Designing a nanobody against a nuclear transport factor 2 family protein

The target, a nuclear transport factor 2 family protein: MTVVHPAQPAEARATGTESAESSESTVRRYYDLVDSGDVAGLVSLFTPDATYHRPGYRPMVGHEAMTSFYSGERVIKEGRHTLDTVVEHGARIAVHGEFNGVLRDESTVSLRFADFFQVAGDGRFSRRDTFFFAPLV

The starting nanobody, numbered sequentially along its chain: EVQLVESGGGVVQPGGSLRLSCAASGFLLDADALSWVRQAPGKGPEWVSSILIRNGKTMYADSVKGRFTISRDNSKNTLYLQMNSLRPEDTALYYCAKDDLVDGGSDRSSQGTLVTVSS

Here is the predicted structure of the unmutated complex.
């Protein structure tokens, strides 16, 4: 049994360890799960009491509320998030990116967004705040 | 707080018409899109129609094209669905929802209004 170091030994030998699943990596995986429509997967990245705040909605609290939100019938047929910038500072991650979507009539939409994530001690998100680059008036 | 209240449902014979309303209270209808969704007895939900808020573009499921018209009246904070040439297969609980283009979410907190088409 070798002495276990966080960066070196047998646990680190397992590709995709918890340290290789950094908070940035988890955020990128979140958007991949959203884009693929994997609702159970994306919800599992949040703590059971996590909150999601976005314009036009009351805050969503917990896995049940998030699952309901992501499971609805929608005007958008498919979409993709492209991350431009991911900034990590402590337990906070800020994201700036672009969403490109295809509507059910095959027309397209594009929108810039920003997200702020709070990361809990177990590596899951405890909070997500979403902002859109769009005029109010 | 935000409430959506549907009305205008009822019993109608095939070939008839109904106009559904979805009134918003406590807020402006400022979602990315507004949608009508229906759920027939014993079936899953089915998207019916949407209107994009910013440019007014409308979209319809193939099963209702040419028969249904979605519209809104900003002065009354109200979404409408004009349903013409109704068929028995249009029988369902109809509800409106806010629809979000980014991140794939929708808000389905409304009760709905029942439409029954029978001879």

All structures and binding outcomes here come from computation, not experiment.

1. Problem: What happens on mutating the binder's aspartate 103 to glutamate, glycine 104 to methionine and serine 106 to threonine? Solution: The design ranks higher and becomes the baseline. Glu103 retains the hydrogen bond to target Tyr52 and salt bridge to Arg128, loses the bridge to Arg54, and now packs against Phe69, Thr130 and Phe132. Met104 adds hydrophobic contact with target Val34 and Phe99, while Thr106 forms a backbone hydrogen bond with target Phe69. No single mutation can take the credit.

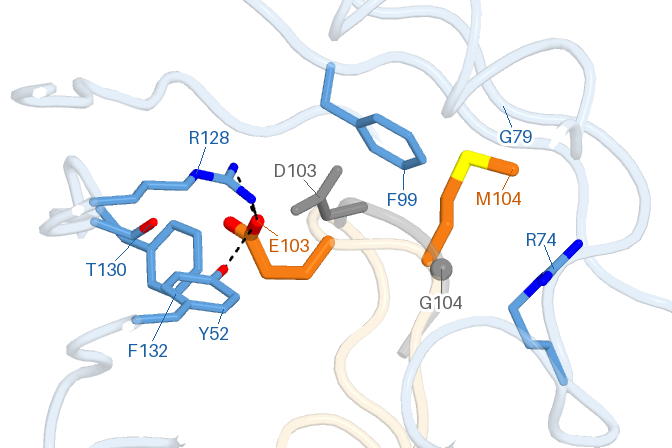
Aspartate 103 to glutamate and glycine 104 to methionine (old gray, new orange), with target Tyr52, Phe99 and Arg128 (blue). In every panel, a dashed line is a polar contact in that particular model; the description keeps to bonds found in a majority of the models.

2. Problem: How does the binder respond to serine 50 to proline, leucine 101 to tyrosine and aspartate 107 to asparagine? Solution: It ranks far lower, with no reliable binding pose. In the baseline, Ser50 and Leu101 rest against target Val75 and Ile76 respectively, and Asp107 pairs with target Arg54. Disturbing any of these could be responsible.

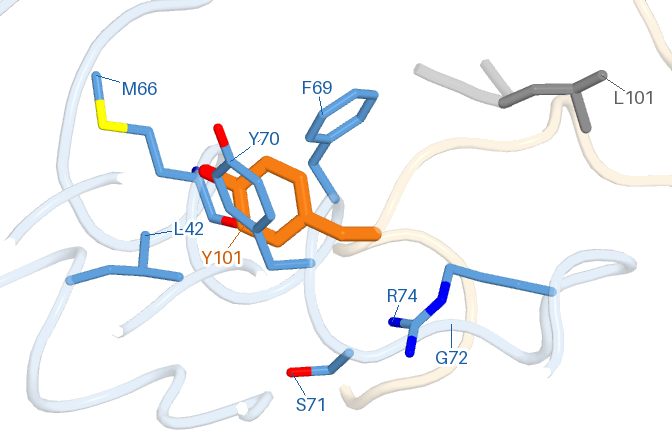
Leucine 101 to tyrosine, overlaid on the baseline pose near target Phe69, Tyr70 and Arg74.

3. Problem: What about binder glycine 105 to asparagine? Solution: Predicted affinity is much lower, and the pose is uncertain. Gly105 only grazes target Phe69 and Arg74, so its value may lie in the backbone shapes glycine allows.

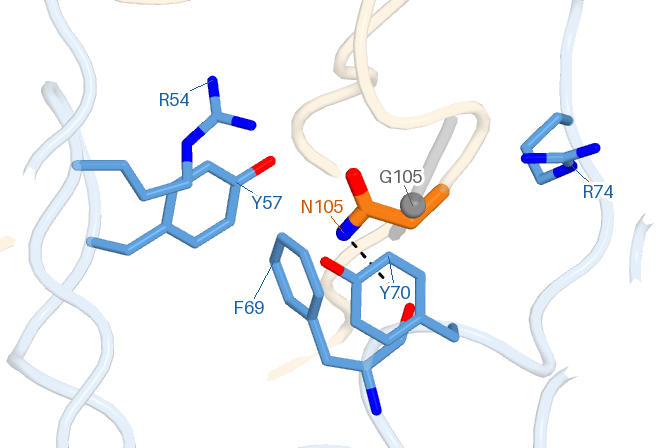
Glycine 105 to asparagine, near target Phe69 and Arg74.

4. Problem: What follows from binder alanine 33 to glycine, serine 50 to alanine and glutamate 103 to leucine? Solution: The modelled interface deteriorates sharply, leaving no dependable pose. Leucine cannot reproduce Glu103's polar bonds to target Tyr52 and Arg128, though the other two mutations, both near target Val75, may contribute.

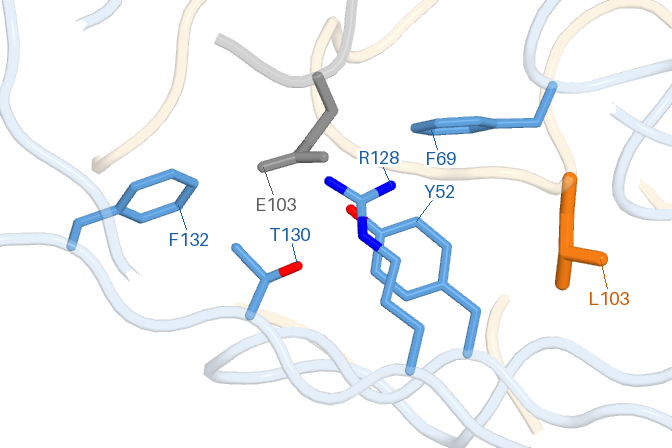
Glutamate 103 to leucine, superimposed near target Tyr52 and Arg128.

5. Problem: How does binder threonine 106 to glycine fare? Solution: It ranks far lower and cannot be placed reliably. Thr106 lies against target Arg74 and bonds to the backbone of target Phe69. Glycine could still make that bond, so lost packing or extra flexibility seems the likelier cause.

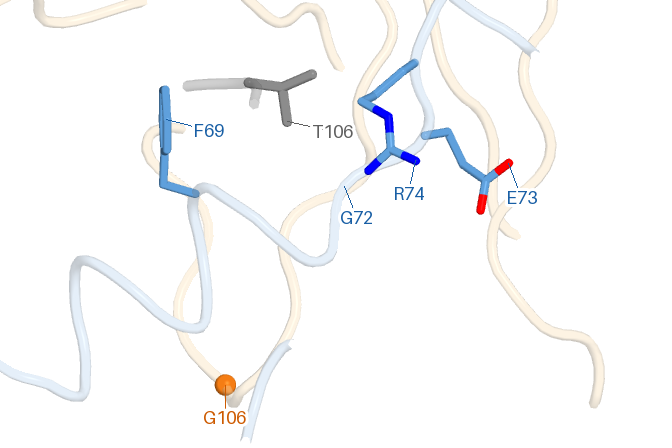
Threonine 106 to glycine, overlaid beside target Phe69 and Arg74.

6. Problem: What does binder leucine 101 to tryptophan do? Solution: Predicted affinity is far lower, without a convincing pose. Leu101 makes a hydrophobic contact with target Ile76, where tryptophan's double ring may be too bulky.

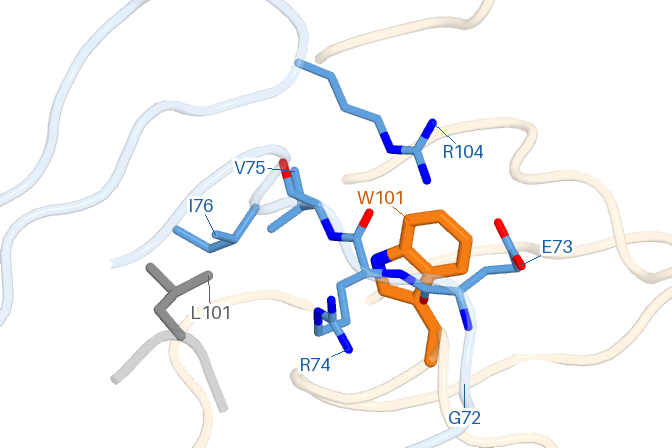
Leucine 101 to tryptophan, superimposed near target Val75 and Ile76.

7. Problem: And binder glycine 105 to proline? Solution: This design ranks much lower, its placement unresolved. Glycine's faint contacts explain little, but the similar result with asparagine suggests that the loop needs a tiny, adaptable residue here.

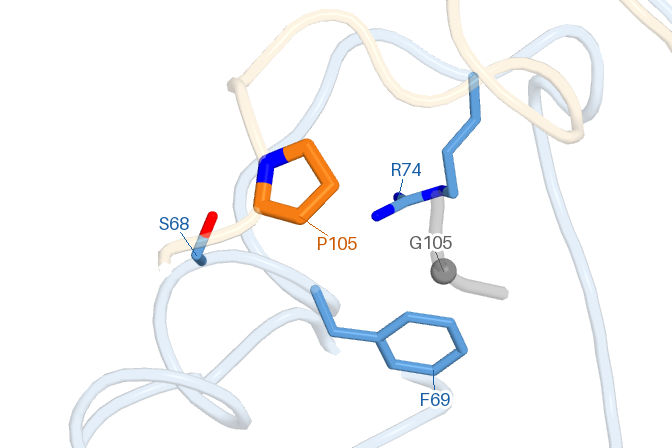
Glycine 105 to proline, overlaid near target Ser68, Phe69 and Arg74.

8. Problem: What is the effect of binder lysine 57 to asparagine? Solution: The modelled interface deteriorates greatly, and no clear pose emerges. Lys57 forms a salt bridge with target Asp105 and a hydrogen bond with target Ser107. Short, neutral asparagine probably lacks the necessary reach and charge.

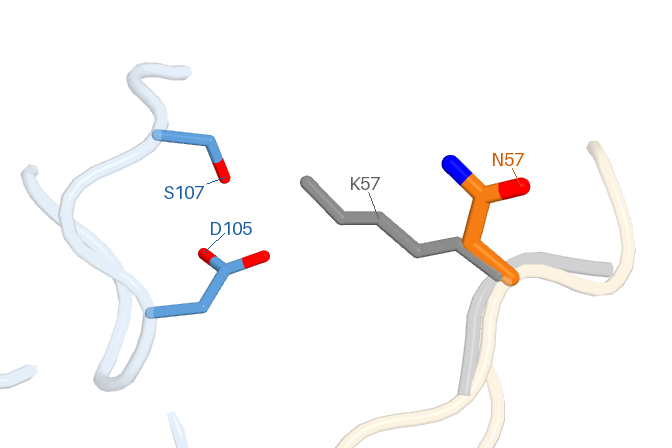
Lysine 57 to asparagine, superimposed beside target Asp105 and Ser107.

9. Problem: How do binder methionine 59 to tyrosine, leucine 101 to isoleucine and valine 102 to alanine combine? Solution: They rank far lower, with no trustworthy pose. All three alter hydrophobic contacts: Met59 with target Val75 and Leu103, Leu101 with target Ile76, and Val102 with a patch around target Phe99. This design cannot separate their effects.

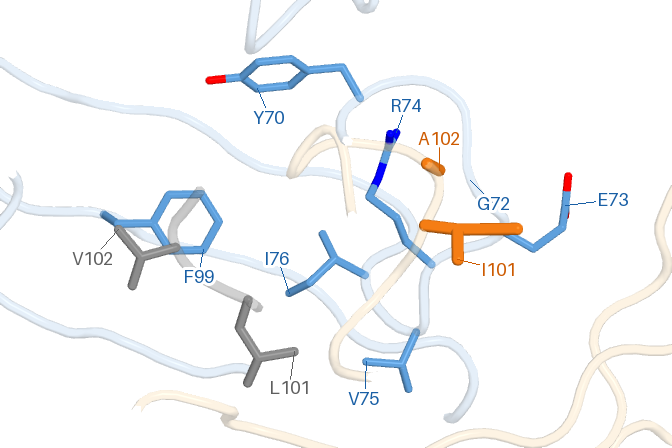
Valine 102 to alanine and leucine 101 to isoleucine, overlaid near target Ile76 and Phe99.

10. Problem: What comes of binder lysine 57 to glutamate? Solution: Predicted affinity is much lower, and the binder's position is uncertain. An acid would probably repel target Asp105, lysine's salt bridge partner. Together with the asparagine result, this argues for a positive charge here.

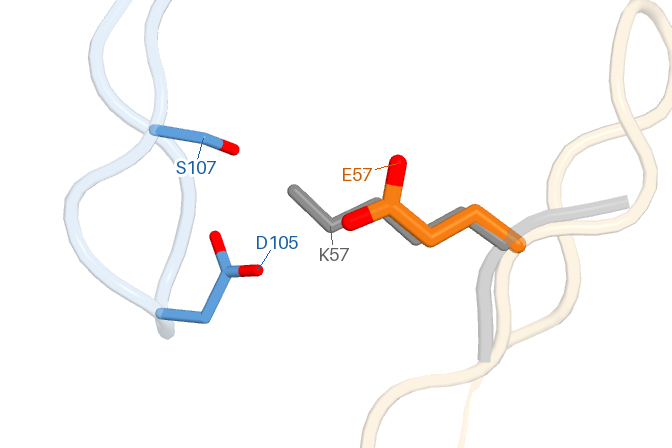
Lysine 57 to glutamate, superimposed beside target Asp105 and Ser107.

11. Problem: Where does binder methionine 59 to valine rank? Solution: It ranks far lower, lacking a reliable pose. Met59 spans target Val75, Leu103 and Asp105. Valine is also hydrophobic, but is probably too short to cover that surface.

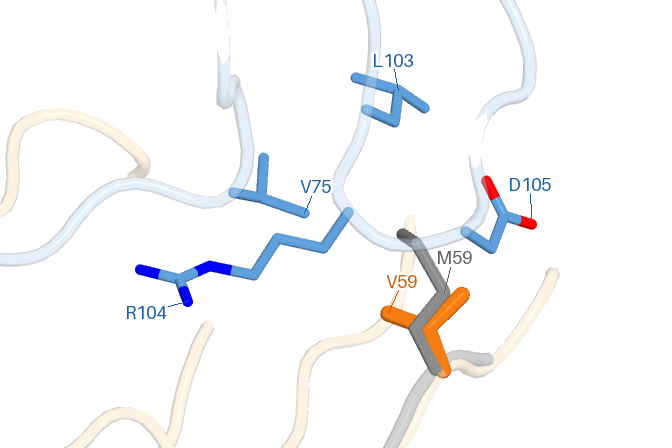
Methionine 59 to valine, overlaid near target Val75, Leu103 and Asp105.

12. Problem: What about binder glutamate 103 to valine? Solution: The modelled interface deteriorates severely, with no credible pose. Valine cannot make the polar bonds to target Tyr52 and Arg128. This single mutation suggests that an acid suits the site, despite the nearby negative charge of target Asp115.

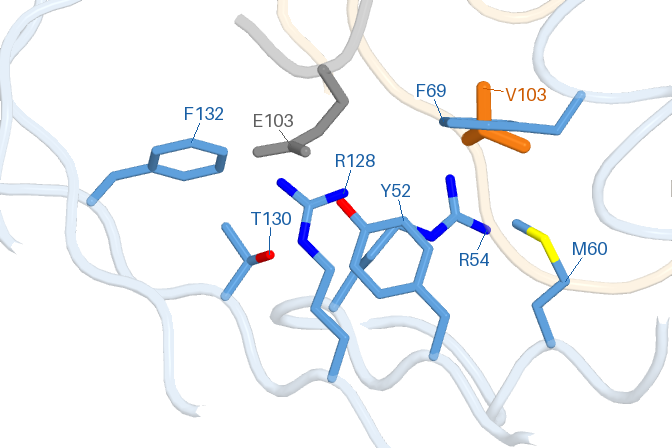
Glutamate 103 to valine, superimposed near target Tyr52 and Arg128.

13. Problem: How does binder valine 102 to alanine fare alone? Solution: Predicted affinity is higher, making this the baseline. Ala102 keeps the backbone hydrogen bond to target His81 and the packing against Phe99, Leu111 and Phe132, losing only Phe113. The contacts do not explain the gain, though a smaller side chain may fit more easily. Design 9's drop therefore probably involves its other mutations.

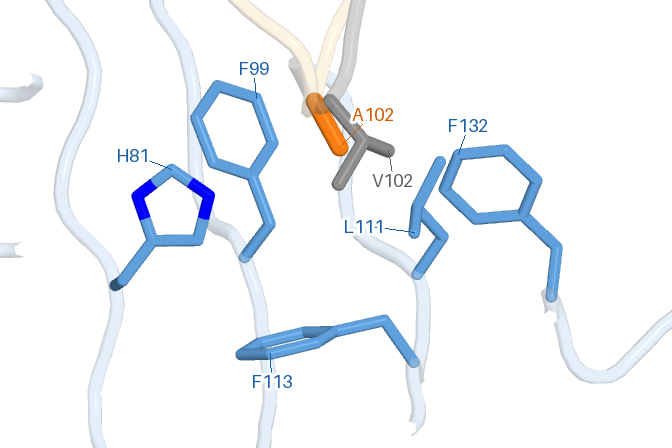
Valine 102 to alanine, among target His81, Phe99, Leu111, Phe113 and Phe132.

14. Problem: What does binder leucine 29 to serine change? Solution: The modelled interface improves, and the mutation joins the baseline. Neither residue touches the target consistently, but binder Ala31 gains contact with target Phe132. The benefit may be indirect, through a shift in the loop.

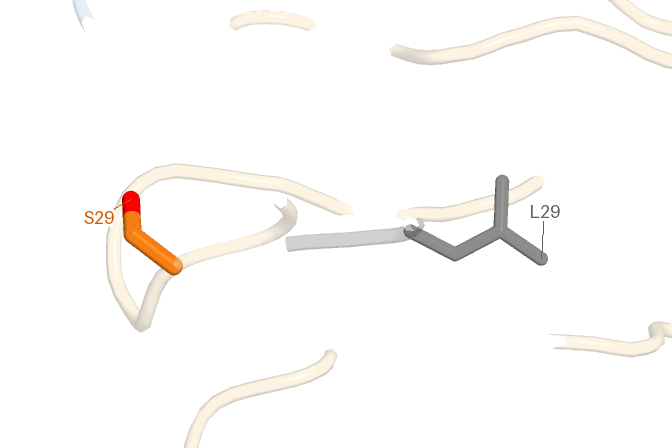
Leucine 29 to serine, with the old binder overlaid on the new pose and no target residue close enough to draw.

15. Problem: And next door, binder leucine 28 to methionine? Solution: The design ranks lower. Leu28 brushes target Tyr57, whereas Met28 makes no lasting contact. Binder Met104 gains contact with target Asp35, so the contacts offer no clear explanation.

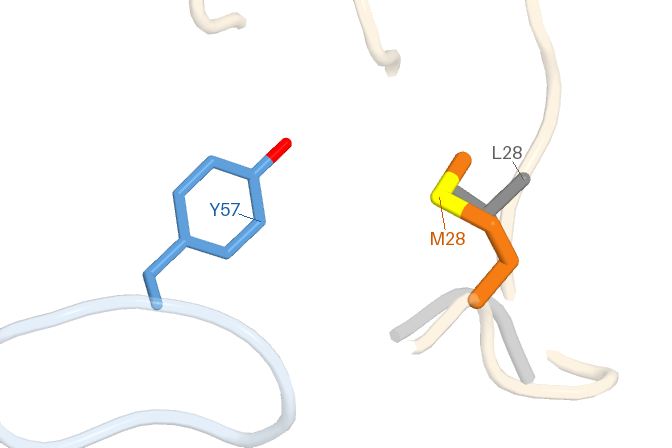
Leucine 28 to methionine, near target Tyr57.

16. Problem: What results from binder arginine 54 to leucine, alanine 102 to tyrosine and glutamate 103 to arginine? Solution: Predicted affinity is far lower, with the pose unresolved. Leucine cannot keep binder Arg54's hydrogen bond to the backbone of target Ser110, tyrosine may crowd target Phe99, and arginine may repel target Arg128. Any of these could matter.

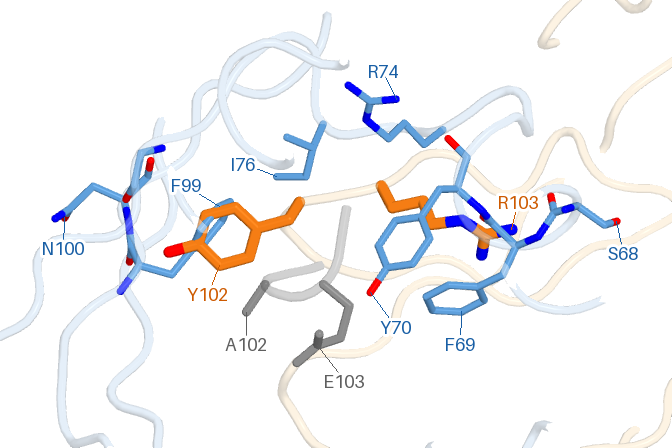
Glutamate 103 to arginine and alanine 102 to tyrosine, overlaid near target Phe69, Arg74 and Phe99.

17. Problem: How about binder aspartate 30 to phenylalanine, aspartate 100 to leucine and methionine 104 to lysine? Solution: The design ranks much lower. Phe30 gains packing against target Ala134, but Leu100 loses the salt bridge to target Arg54. Lys104 bonds to the backbone of target Asp35, yet gives up contact with Val34, Ile76 and Gly79 and brings positive charge near Arg74. These costs plausibly outweigh the gains, though none is isolated.

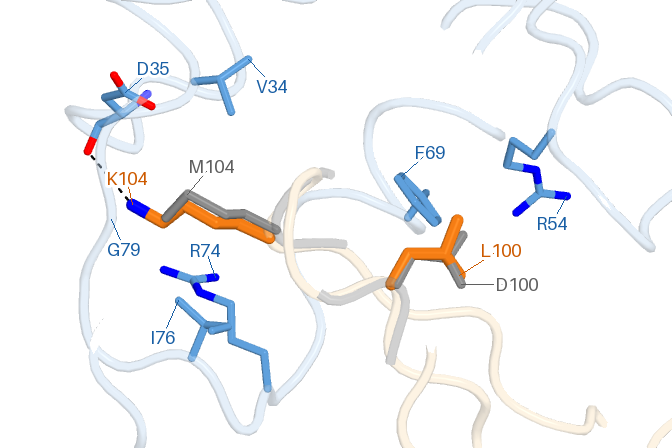
Methionine 104 to lysine and aspartate 100 to leucine, with target Val34, Asp35, Arg54 and Arg74.

18. Problem: What happens with binder arginine 54 to leucine, lysine 57 to histidine and aspartate 100 to glutamate? Solution: The modelled interface deteriorates markedly. Leu54 only skims target Val109, losing arginine's contacts with Ser110 and Leu111. His57 hydrogen-bonds to target Asp105 and Ser107 but lacks lysine's salt bridge. Glu100 keeps the bridge to target Arg54 and adds a hydrogen bond to Tyr57, so the first two mutations seem likelier causes, although neither is tested alone.

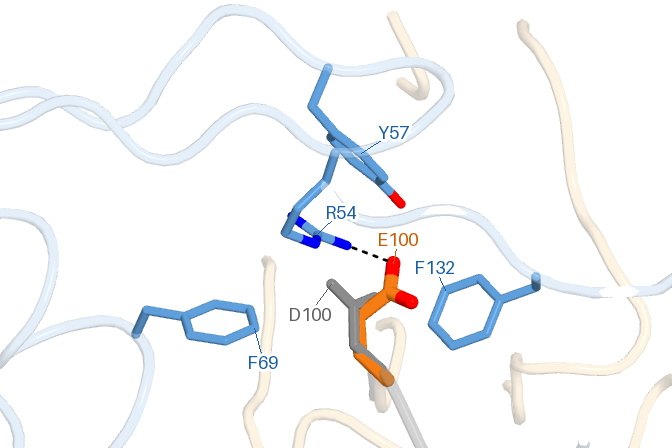
Aspartate 100 to glutamate, with target Arg54, Tyr57 and Phe69.

Design 14 is the best overall and ranks far higher than the start. It carries leucine 29 to serine, valine 102 to alanine, aspartate 103 to glutamate, glycine 104 to methionine and serine 106 to threonine.

Its sequence: EVQLVESGGGVVQPGGSLRLSCAASGFLSDADALSWVRQAPGKGPEWVSSILIRNGKTMYADSVKGRFTISRDNSKNTLYLQMNSLRPEDTALYYCAKDDLAEMGTDRSSQGTLVTVSS

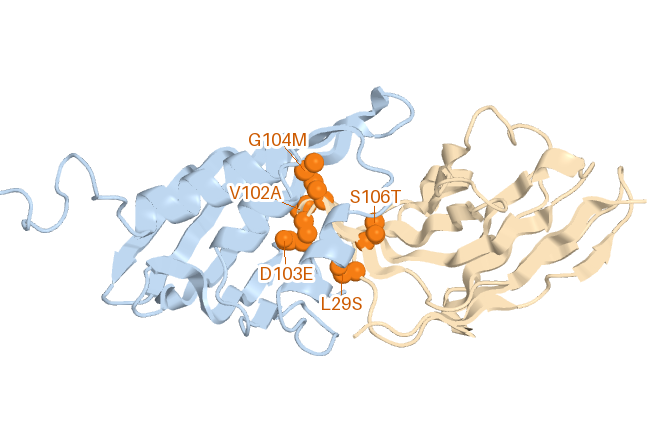
The final complex, with the target pale blue, the binder pale orange and mutated side chains as orange spheres.

What does this target want? The predictions favor an interface carried by binder residues 99 to 107. Acids meet the target's arginines: Asp100 and Asp107 pair with target Arg54, and Glu103 with target Arg128. Between them, Leu101, a small Ala102 and Met104 cover hydrophobic surface around target Val34, Ile76, Phe99 and Phe132, while binder Gly105 and Thr106 probably support the loop's shape.

Elsewhere on the binder, the predictions favor a positive Lys57 facing target Asp105, a long hydrophobic Met59 against target Val75 and Leu103, and serine over leucine at 29. Binder Arg54 may also be worth keeping. They disfavor removing the charge at 57 or 103, shortening 59, putting tryptophan at 101 or glycine at 106, and replacing the glycine at 105.